Side-chain swaps in an antibody Fv against a Bacillota nucleotidyl transferase domain protein

The starting design was an antibody Fv modelled against a polymerase nucleotidyl transferase domain-containing protein from Bacillota. Its heavy chain lay along a largely hydrophobic helical surface, while an arginine-rich light-chain loop reached into an adjoining acidic patch. All structures and effects on binding described here were computed rather than measured, and are at best plausible estimates.

Target sequence: MVKVPESIQRIVEDYVQKISTQIPIKKAILFGSYAKGTYDKDSDIDLAIFSDYFLEMEGVHAFKFLFMQTLEYDVDLEPLAFTVADYEEPVGIVEDILKTGIEIQFPTIPKAS

Starting design: VH: QVQLVQSGAEVKKPGSSVKVSCKASGGTSDAADYSWVRQAPGQGLEYLGYILAPFSLTNYNEKFKGRVTITADKSTSTAYMELSSLRSEDTAVYYCARDEHEYDDDPMYFYVWGQGTMVTVSS VL: DVVMTQSPLSLPVTLGQPASISCRSSQSLSRRRSRGLHNWFQQRPGQSPRRLIYKVDVKDSGVPDRFSGSGSGTDFTLKISRVEAEDVGVYYCMQSFQLPYTFGQGTKLEIK

Folding the sequences together gives this model.
Amino acid sequence: MVKVPESIQRIVEDYVQKISTQIPIKKAILFGSYAKGTYDKDSDIDLAIFSDYFLEMEGVHAFKFLFMQTLEYDVDLEPLAFTVADYEEPVGIVEDILKTGIEIQFPTIPKAS
Amino acid sequence: QVQLVQSGAEVKKPGSSVKVSCKASGGTSDAADYSWVRQAPGQGLEYLGYILAPFSLTNYNEKFKGRVTITADKSTSTAYMELSSLRSEDTAVYYCARDEHEYDDDPMYFYVWGQGTMVTVSS
Amino acid sequence: DVVMTQSPLSLPVTLGQPASISCRSSQSLSRRRSRGLHNWFQQRPGQSPRRLIYKVDVKDSGVPDRFSGSGSGTDFTLKISRVEAEDVGVYYCMQSFQLPYTFGQGTKLEIK
């Protein structure tokens, strides 16, 4: 079991929680060196956010939406935007993310009926 | 070429609020962000916050916590900055700035600036 | 907050001579995917600031060739190869690495 530093875990959970209050998130997955246990002091924090809300955005807007909300953290947090289809039929980098990544838990906001 | 035109100078009493407008003309409008910066007389530049207008997503410099509100109206291409509980130290020229270009891997900031709005806070 | 420190704060220059302004950040401005982390602005007397350089060394459209930016990590430099009369004003560096965005104190350039 790969051990993520507690400070990094808290930052990623806080970021994902913040995003989840704004858009519906299918999955959030930490990947890269922190998920593999190969990190050092200069490593970035790679995070995959899977949401169909990004289908309603132009790609540049999805990047800006995620990136601008990393700037309040004192770490190199690098989120990537994916669709639910990318999660359900993975190819390329998403295959690697699902194999080696660590899922980030976040509260699900109940929908009113 | 985008131009930003701000509302006129204001004289305010301590404890009151001011709302400065910033109207964009002559450019593409839908994917804009707006930032606000101030400059006290004879002093440097100080960041207040931004808005990503398509999302109404804001961020404020914590130094101004609770006193700054930034909004935008996409239908009129106008951004607004409201500063409440004014103090004499808030006397400054207030600038809006907007980004017309978007890059896939880097945000651009403060590309186009408004002419500035002098806000004077005195009793 | 990232503190941006400019040097010198006052820069008298003889017309036609080079000028150099230093900007130092309190922490490294380095991200793997982002390169627009350091910027330079010019404020001419009585005018709004104007962006000169973004992404450390990329000049904005209409900025004369005599201006150049360089640097990495914590140390950044704005150079003017031959100062002209219209270059009089205050120059600010700014970091866009971390919120809140912060500016240097400004460097006032004057002709001797």

Binder residues carry the prefix H: or L: for the heavy or light chain, and target residues have none. Numbering runs sequentially along each chain.

On the helical side, H:Y50, H:L52, H:P107 and H:Y109 gathered around M68, H:F55 lay against M57, H61 and F65, and H:D33 formed a salt bridge with K64. L:L99 and L:Y101 met L71. At the acidic patch, L:R31, L:R32 and L:R33 of CDR-L1 engaged D44, D46, D76 and E78. This design was the first baseline, and a candidate replaced the baseline only by outranking it.

Candidate 1 carried H:L57V in CDR-H2, where the leucine touched F65 and Q69. It ranked about level with the baseline and was not kept. Valine reached only Q69, suggesting that the contact with F65 was dispensable in this setting.

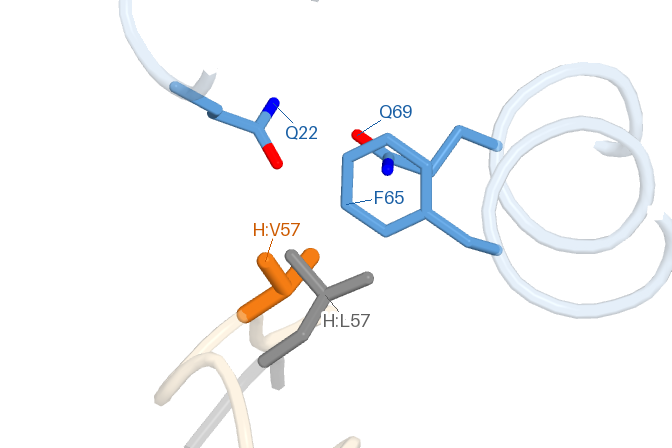
H:L57V is shown with Q22, F65 and Q69, with the old side chain gray, the new one orange and target residues blue. Dashes in these pictures mark polar contacts in a single prediction; some don't hold up in repeat predictions, and the text doesn't count them.

Candidate 2 combined H:A31D in CDR-H1 with L:S34M in CDR-L1, replacing small residues that rested on H61 and F67, respectively. It ranked worse. No reliable pose emerged, so crowding by either larger side chain remained only a possible explanation.

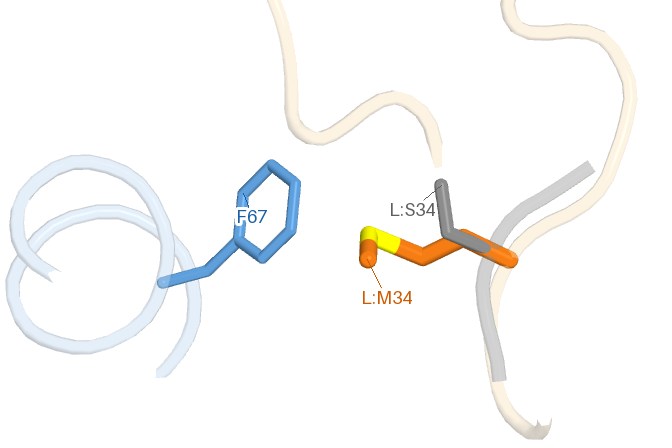
L:S34M is shown beside F67.

Candidate 3 paired H:D105V in CDR-H3 with L:R31M. The aspartate only grazed F63, whereas the arginine lay against F67, formed a salt bridge with D76, and hydrogen-bonded to T70 and the backbone of V75 and L77. The pair was inferior by the score and could not be placed with confidence. Methionine cannot reproduce arginine's polar network, a likely cause, although the swaps were not tested separately.

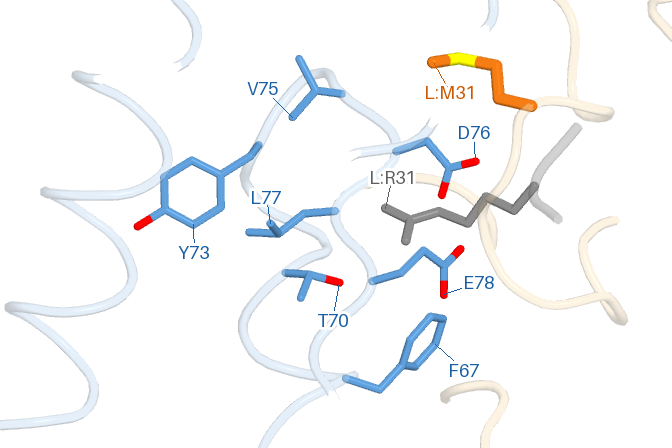
L:R31M is overlaid on the baseline pose near F67, T70, V75, D76 and L77.

Candidate 4 introduced L:R32K and, in CDR-L3, L:Q98L. The arginine had formed salt bridges with D44 and D46, and the glutamine a hydrogen bond with D74. The modelled interaction got stronger, and this became the baseline. Lysine gave up the salt bridges but stayed against D44, kept a backbone hydrogen bond to D76 and added a hydrogen bond to the backbone of D42. Leucine rested on E72 and D74, while H:Y103 gained contact with V60. The added packing may have outweighed the polar losses, but neither swap could be credited alone.

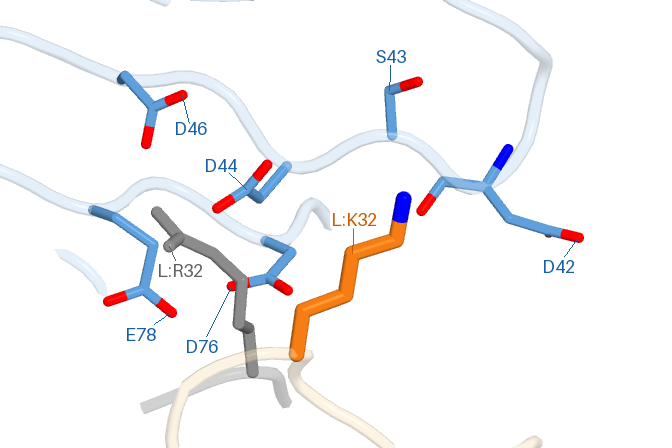
L:R32K is shown among D42, D44, D46 and D76.

Candidate 5 made H:P54Y in CDR-H2 and L:S30L in CDR-L1, at positions with no consistent target contact. It ranked better, and both swaps were carried forward. The tyrosine settled against H61, while the leucine made no lasting contact. Elsewhere H:F55 reached Y53, H:L57 met F65 and H:H101 met K64, although a salt bridge between H:D99 and K64 disappeared. Broader coverage of the helical surface plausibly helped, without excluding an indirect role for L:L30.

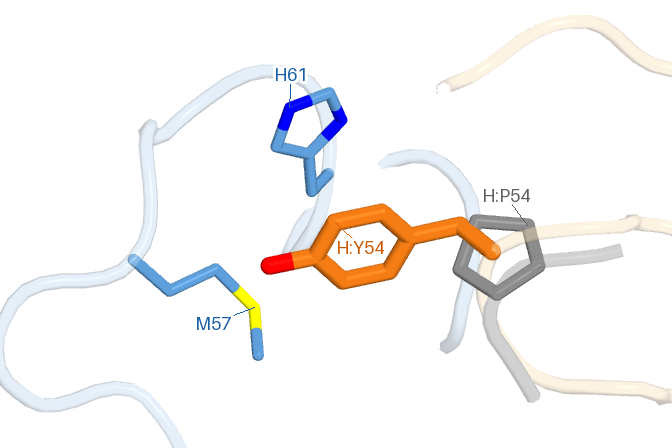
H:P54Y is shown with M57 and H61.

Candidate 6 joined H:L57K to L:R33S. The leucine touched F65 and Q69, and the arginine now lay against E78 and L80, forming a salt bridge with E78 and a hydrogen bond to the backbone of P79. The modelled interaction got weaker. Lysine retained only Q69 and serine had no stable contact, although L:R31 picked up salt bridges with D76 and E78. Removing a positive charge from the acidic patch probably hurt, and the heavy-chain swap may have contributed.

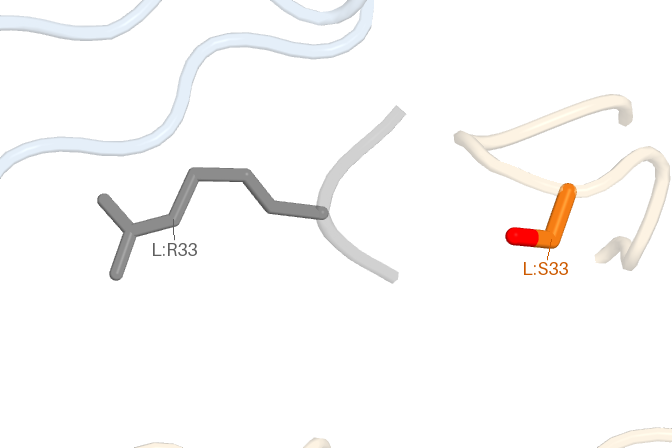
L:R33S is shown with the baseline overlaid on the candidate's pose and no target residue near enough to draw.

Candidate 7 carried H:H101N in CDR-H3 and L:R31K. The histidine contacted V60, H61 and K64 and hydrogen-bonded to H61, while the arginine touched F67, D76 and the backbone of V75. The ranking was essentially unchanged, so the baseline stayed. Asparagine lost steady contact with the target and lysine kept only D76. However, H:D33 now packed against K64 and H:D99 regained its salt bridge there, which may have offset the losses.

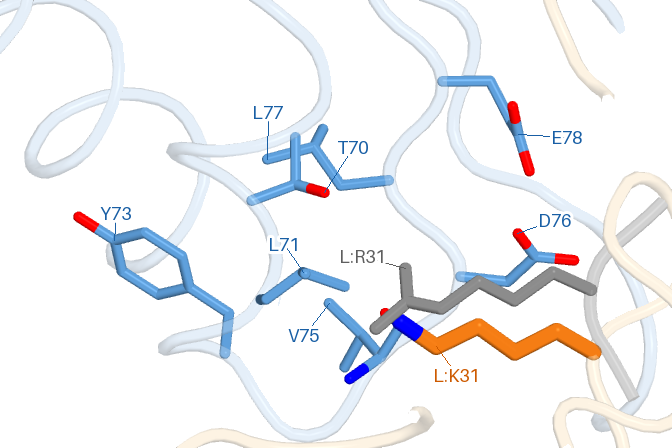
L:R31K is shown near T70, V75, D76 and E78.

Candidate 8 altered CDR-H2 with H:Y54I and H:L57N, where tyrosine had covered H61 and leucine F65 and Q69. It was inferior by the score. Isoleucine still touched H61, and asparagine kept Q69 and hydrogen-bonded to Q22 but left F65. L:R33 also lost a backbone hydrogen bond to E78. Since valine at H:57 had earlier given up F65 without penalty, the missing aromatic ring or the added polarity seemed a likelier cause than that contact alone.

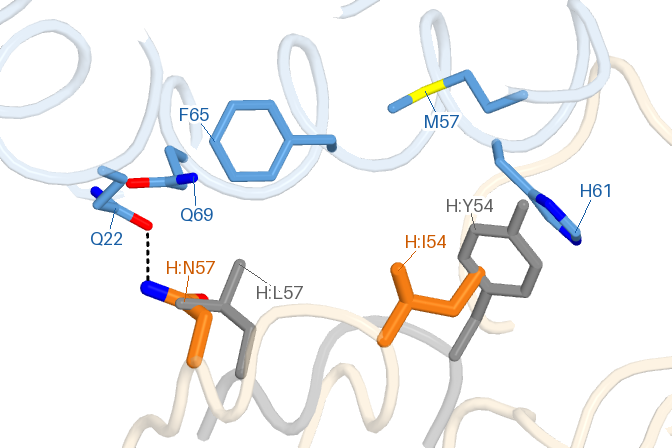
H:Y54I and H:L57N are shown with Q22, M57, H61, F65 and Q69.

Candidate 9 placed L:R31E and L:S34V in CDR-L1. Both original residues touched F67, and the arginine also met D76 and the backbone of V75. This design ranked far worse and yielded no trustworthy pose. Repulsion between the new glutamate and D76 or E78 was a reasonable inference, though the branched valine could also have disturbed the loop.

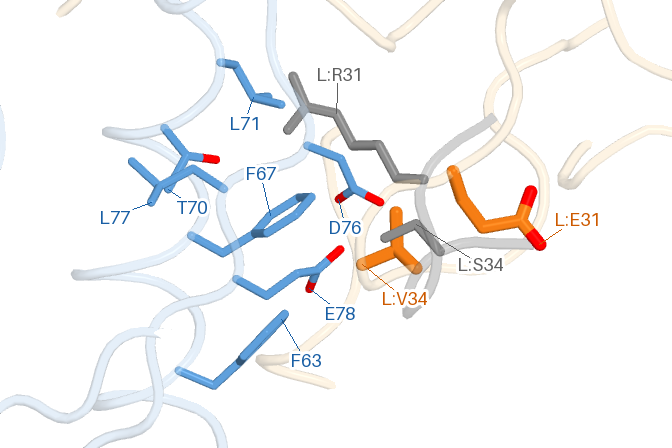
L:R31E and L:S34V are overlaid on the baseline pose near F63, F67, D76 and E78.

Candidate 10 made the single swap H:D106P in CDR-H3, where aspartate only brushed F63, K64 and F67. It proved superior by the score and became the baseline. Proline packed against F63, and L:R31 gained a salt bridge with D76, although CDR-L1 lost hydrogen bonds to V75 and E78. A nonpolar ring probably suited this aromatic surface better than a carboxylate, and may also have stiffened the loop.

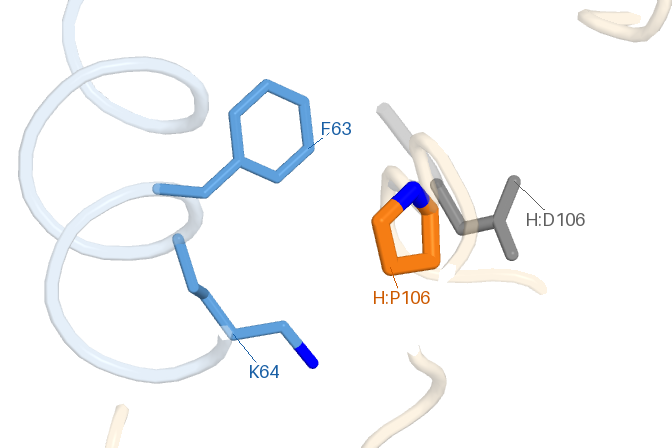
H:D106P is shown beside F63 and K64.

Candidate 11 combined H:F55M with H:P106K. The phenylalanine spanned Y53, M57, H61 and F65, and the proline sat on F63. The modelled interaction became much weaker. Methionine lost H61, lysine merely skimmed F63 and F67, and CDR-L1 shed contacts with F67, L77 and D44. Both swaps exchanged a ring for a flexible chain, which may have loosened the fit across the site.

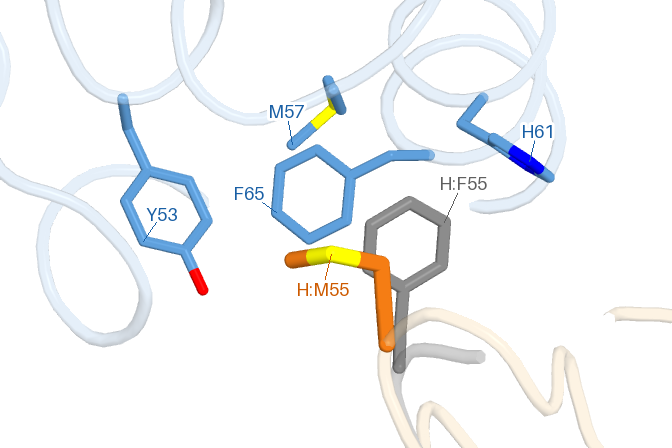
H:F55M is shown with Y53, M57, H61 and F65.

Candidate 12 brought in L:V58T in CDR-L2 and L:Y101F in CDR-L3. The valine had no regular target contact, and the tyrosine leaned on L71. The candidate ranked better and was adopted as the baseline. Threonine likewise stayed off the target, and phenylalanine still met L71. The tyrosine hydroxyl thus appeared unnecessary, but the contacts did not explain the gain.

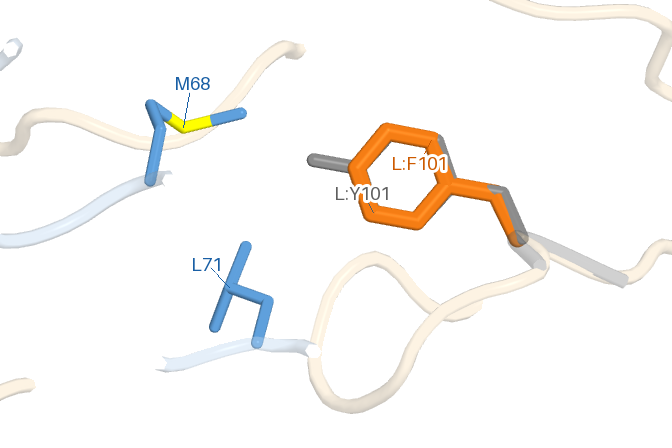
L:Y101F is shown with M68 and L71.

Candidate 13 paired H:D30S in CDR-H1 with L:R31K. The aspartate had no steady partner on the target. By now the arginine lay against F67, formed salt bridges with D76 and E78, and hydrogen-bonded to T70 and the backbone of L77. The result was inferior by the score. Serine remained unengaged, lysine only grazed the arginine's partners, and CDR-H3 lost contacts with H61 and F63, though H:Y109 gained M68. Lysine had been tolerated in candidate 7, so the cost may have reflected the richer network it now had to replace, or the different accompanying swap.

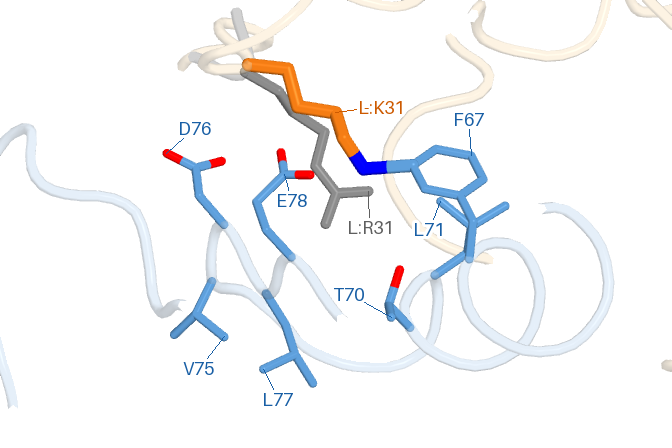
L:R31K is shown among F67, T70, D76, L77 and E78.

Candidate 14 changed CDR-H3 through H:P107Y and H:Y111E. The proline rested on F67, while the tyrosine made no sustained target contact. It ranked far worse. The new tyrosine reached both F67 and L71 and the glutamate found no target partner, but L:R31 lost F67, T70 and L77 while gaining a bond to the backbone of V75. The bulky ring may have displaced that arginine, or the new charge may have unsettled the base of CDR-H3.

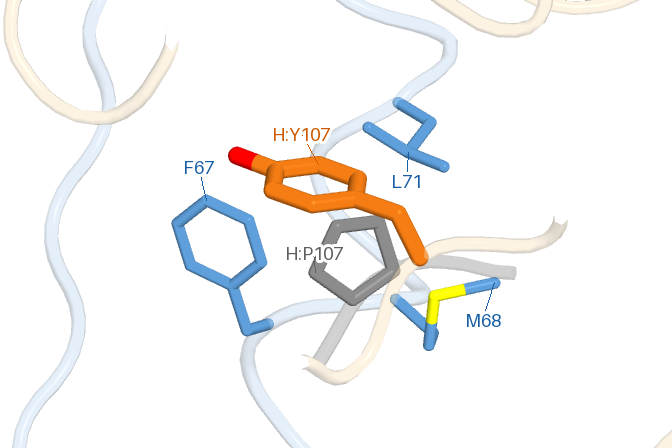
H:P107Y is shown with F67, M68 and L71.

The best design overall was candidate 12, which carried H:P54Y, H:D106P, L:S30L, L:R32K, L:V58T, L:Q98L and L:Y101F. It ranked far better than the start, and its interface was predicted with confidence.

Final design: VH: QVQLVQSGAEVKKPGSSVKVSCKASGGTSDAADYSWVRQAPGQGLEYLGYILAYFSLTNYNEKFKGRVTITADKSTSTAYMELSSLRSEDTAVYYCARDEHEYDDPPMYFYVWGQGTMVTVSS VL: DVVMTQSPLSLPVTLGQPASISCRSSQSLLRKRSRGLHNWFQQRPGQSPRRLIYKVDTKDSGVPDRFSGSGSGTDFTLKISRVEAEDVGVYYCMQSFLLPFTFGQGTKLEIK

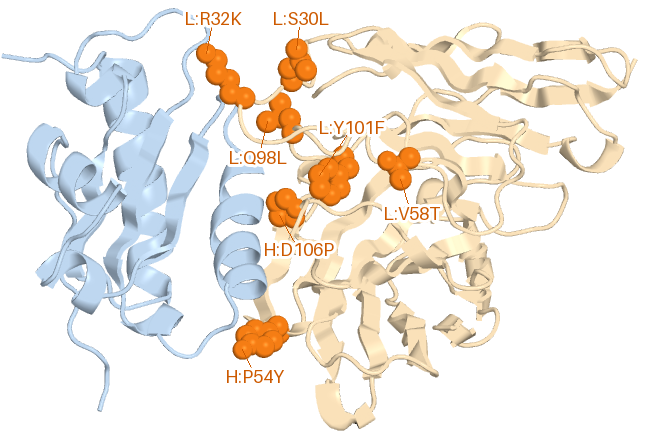
The final complex is shown with the target pale blue, the binder pale orange and side chains that differ from the start as orange spheres.

On the helical surface, the predictions favored rings and nonpolar packing: aromatics at H:54 and H:55 around H61 and F65, prolines at H:106 and H:107 against F63 and F67, and leucine, or possibly valine, at H:57. H:Y50 and H:L52 covered M68, L:L99 and L:F101 covered L71, and H:D33 paired with K64, though of these only L:101 was varied. At the acidic patch, they favored a positive CDR-L1, with arginine at L:31 linking F67, T70, D76 and E78, lysine at L:32 beside D44, and arginine at L:33, which ended up paired with D44 and D46.

The predictions disfavored designs that removed or reversed those positive charges, enlarged L:S34 or H:P107 beside F67, put polar residues at H:57, or gave up the rings at H:54, H:55 and H:106. These cautions all came from paired swaps, and only proline at H:106 was a predicted improvement in isolation.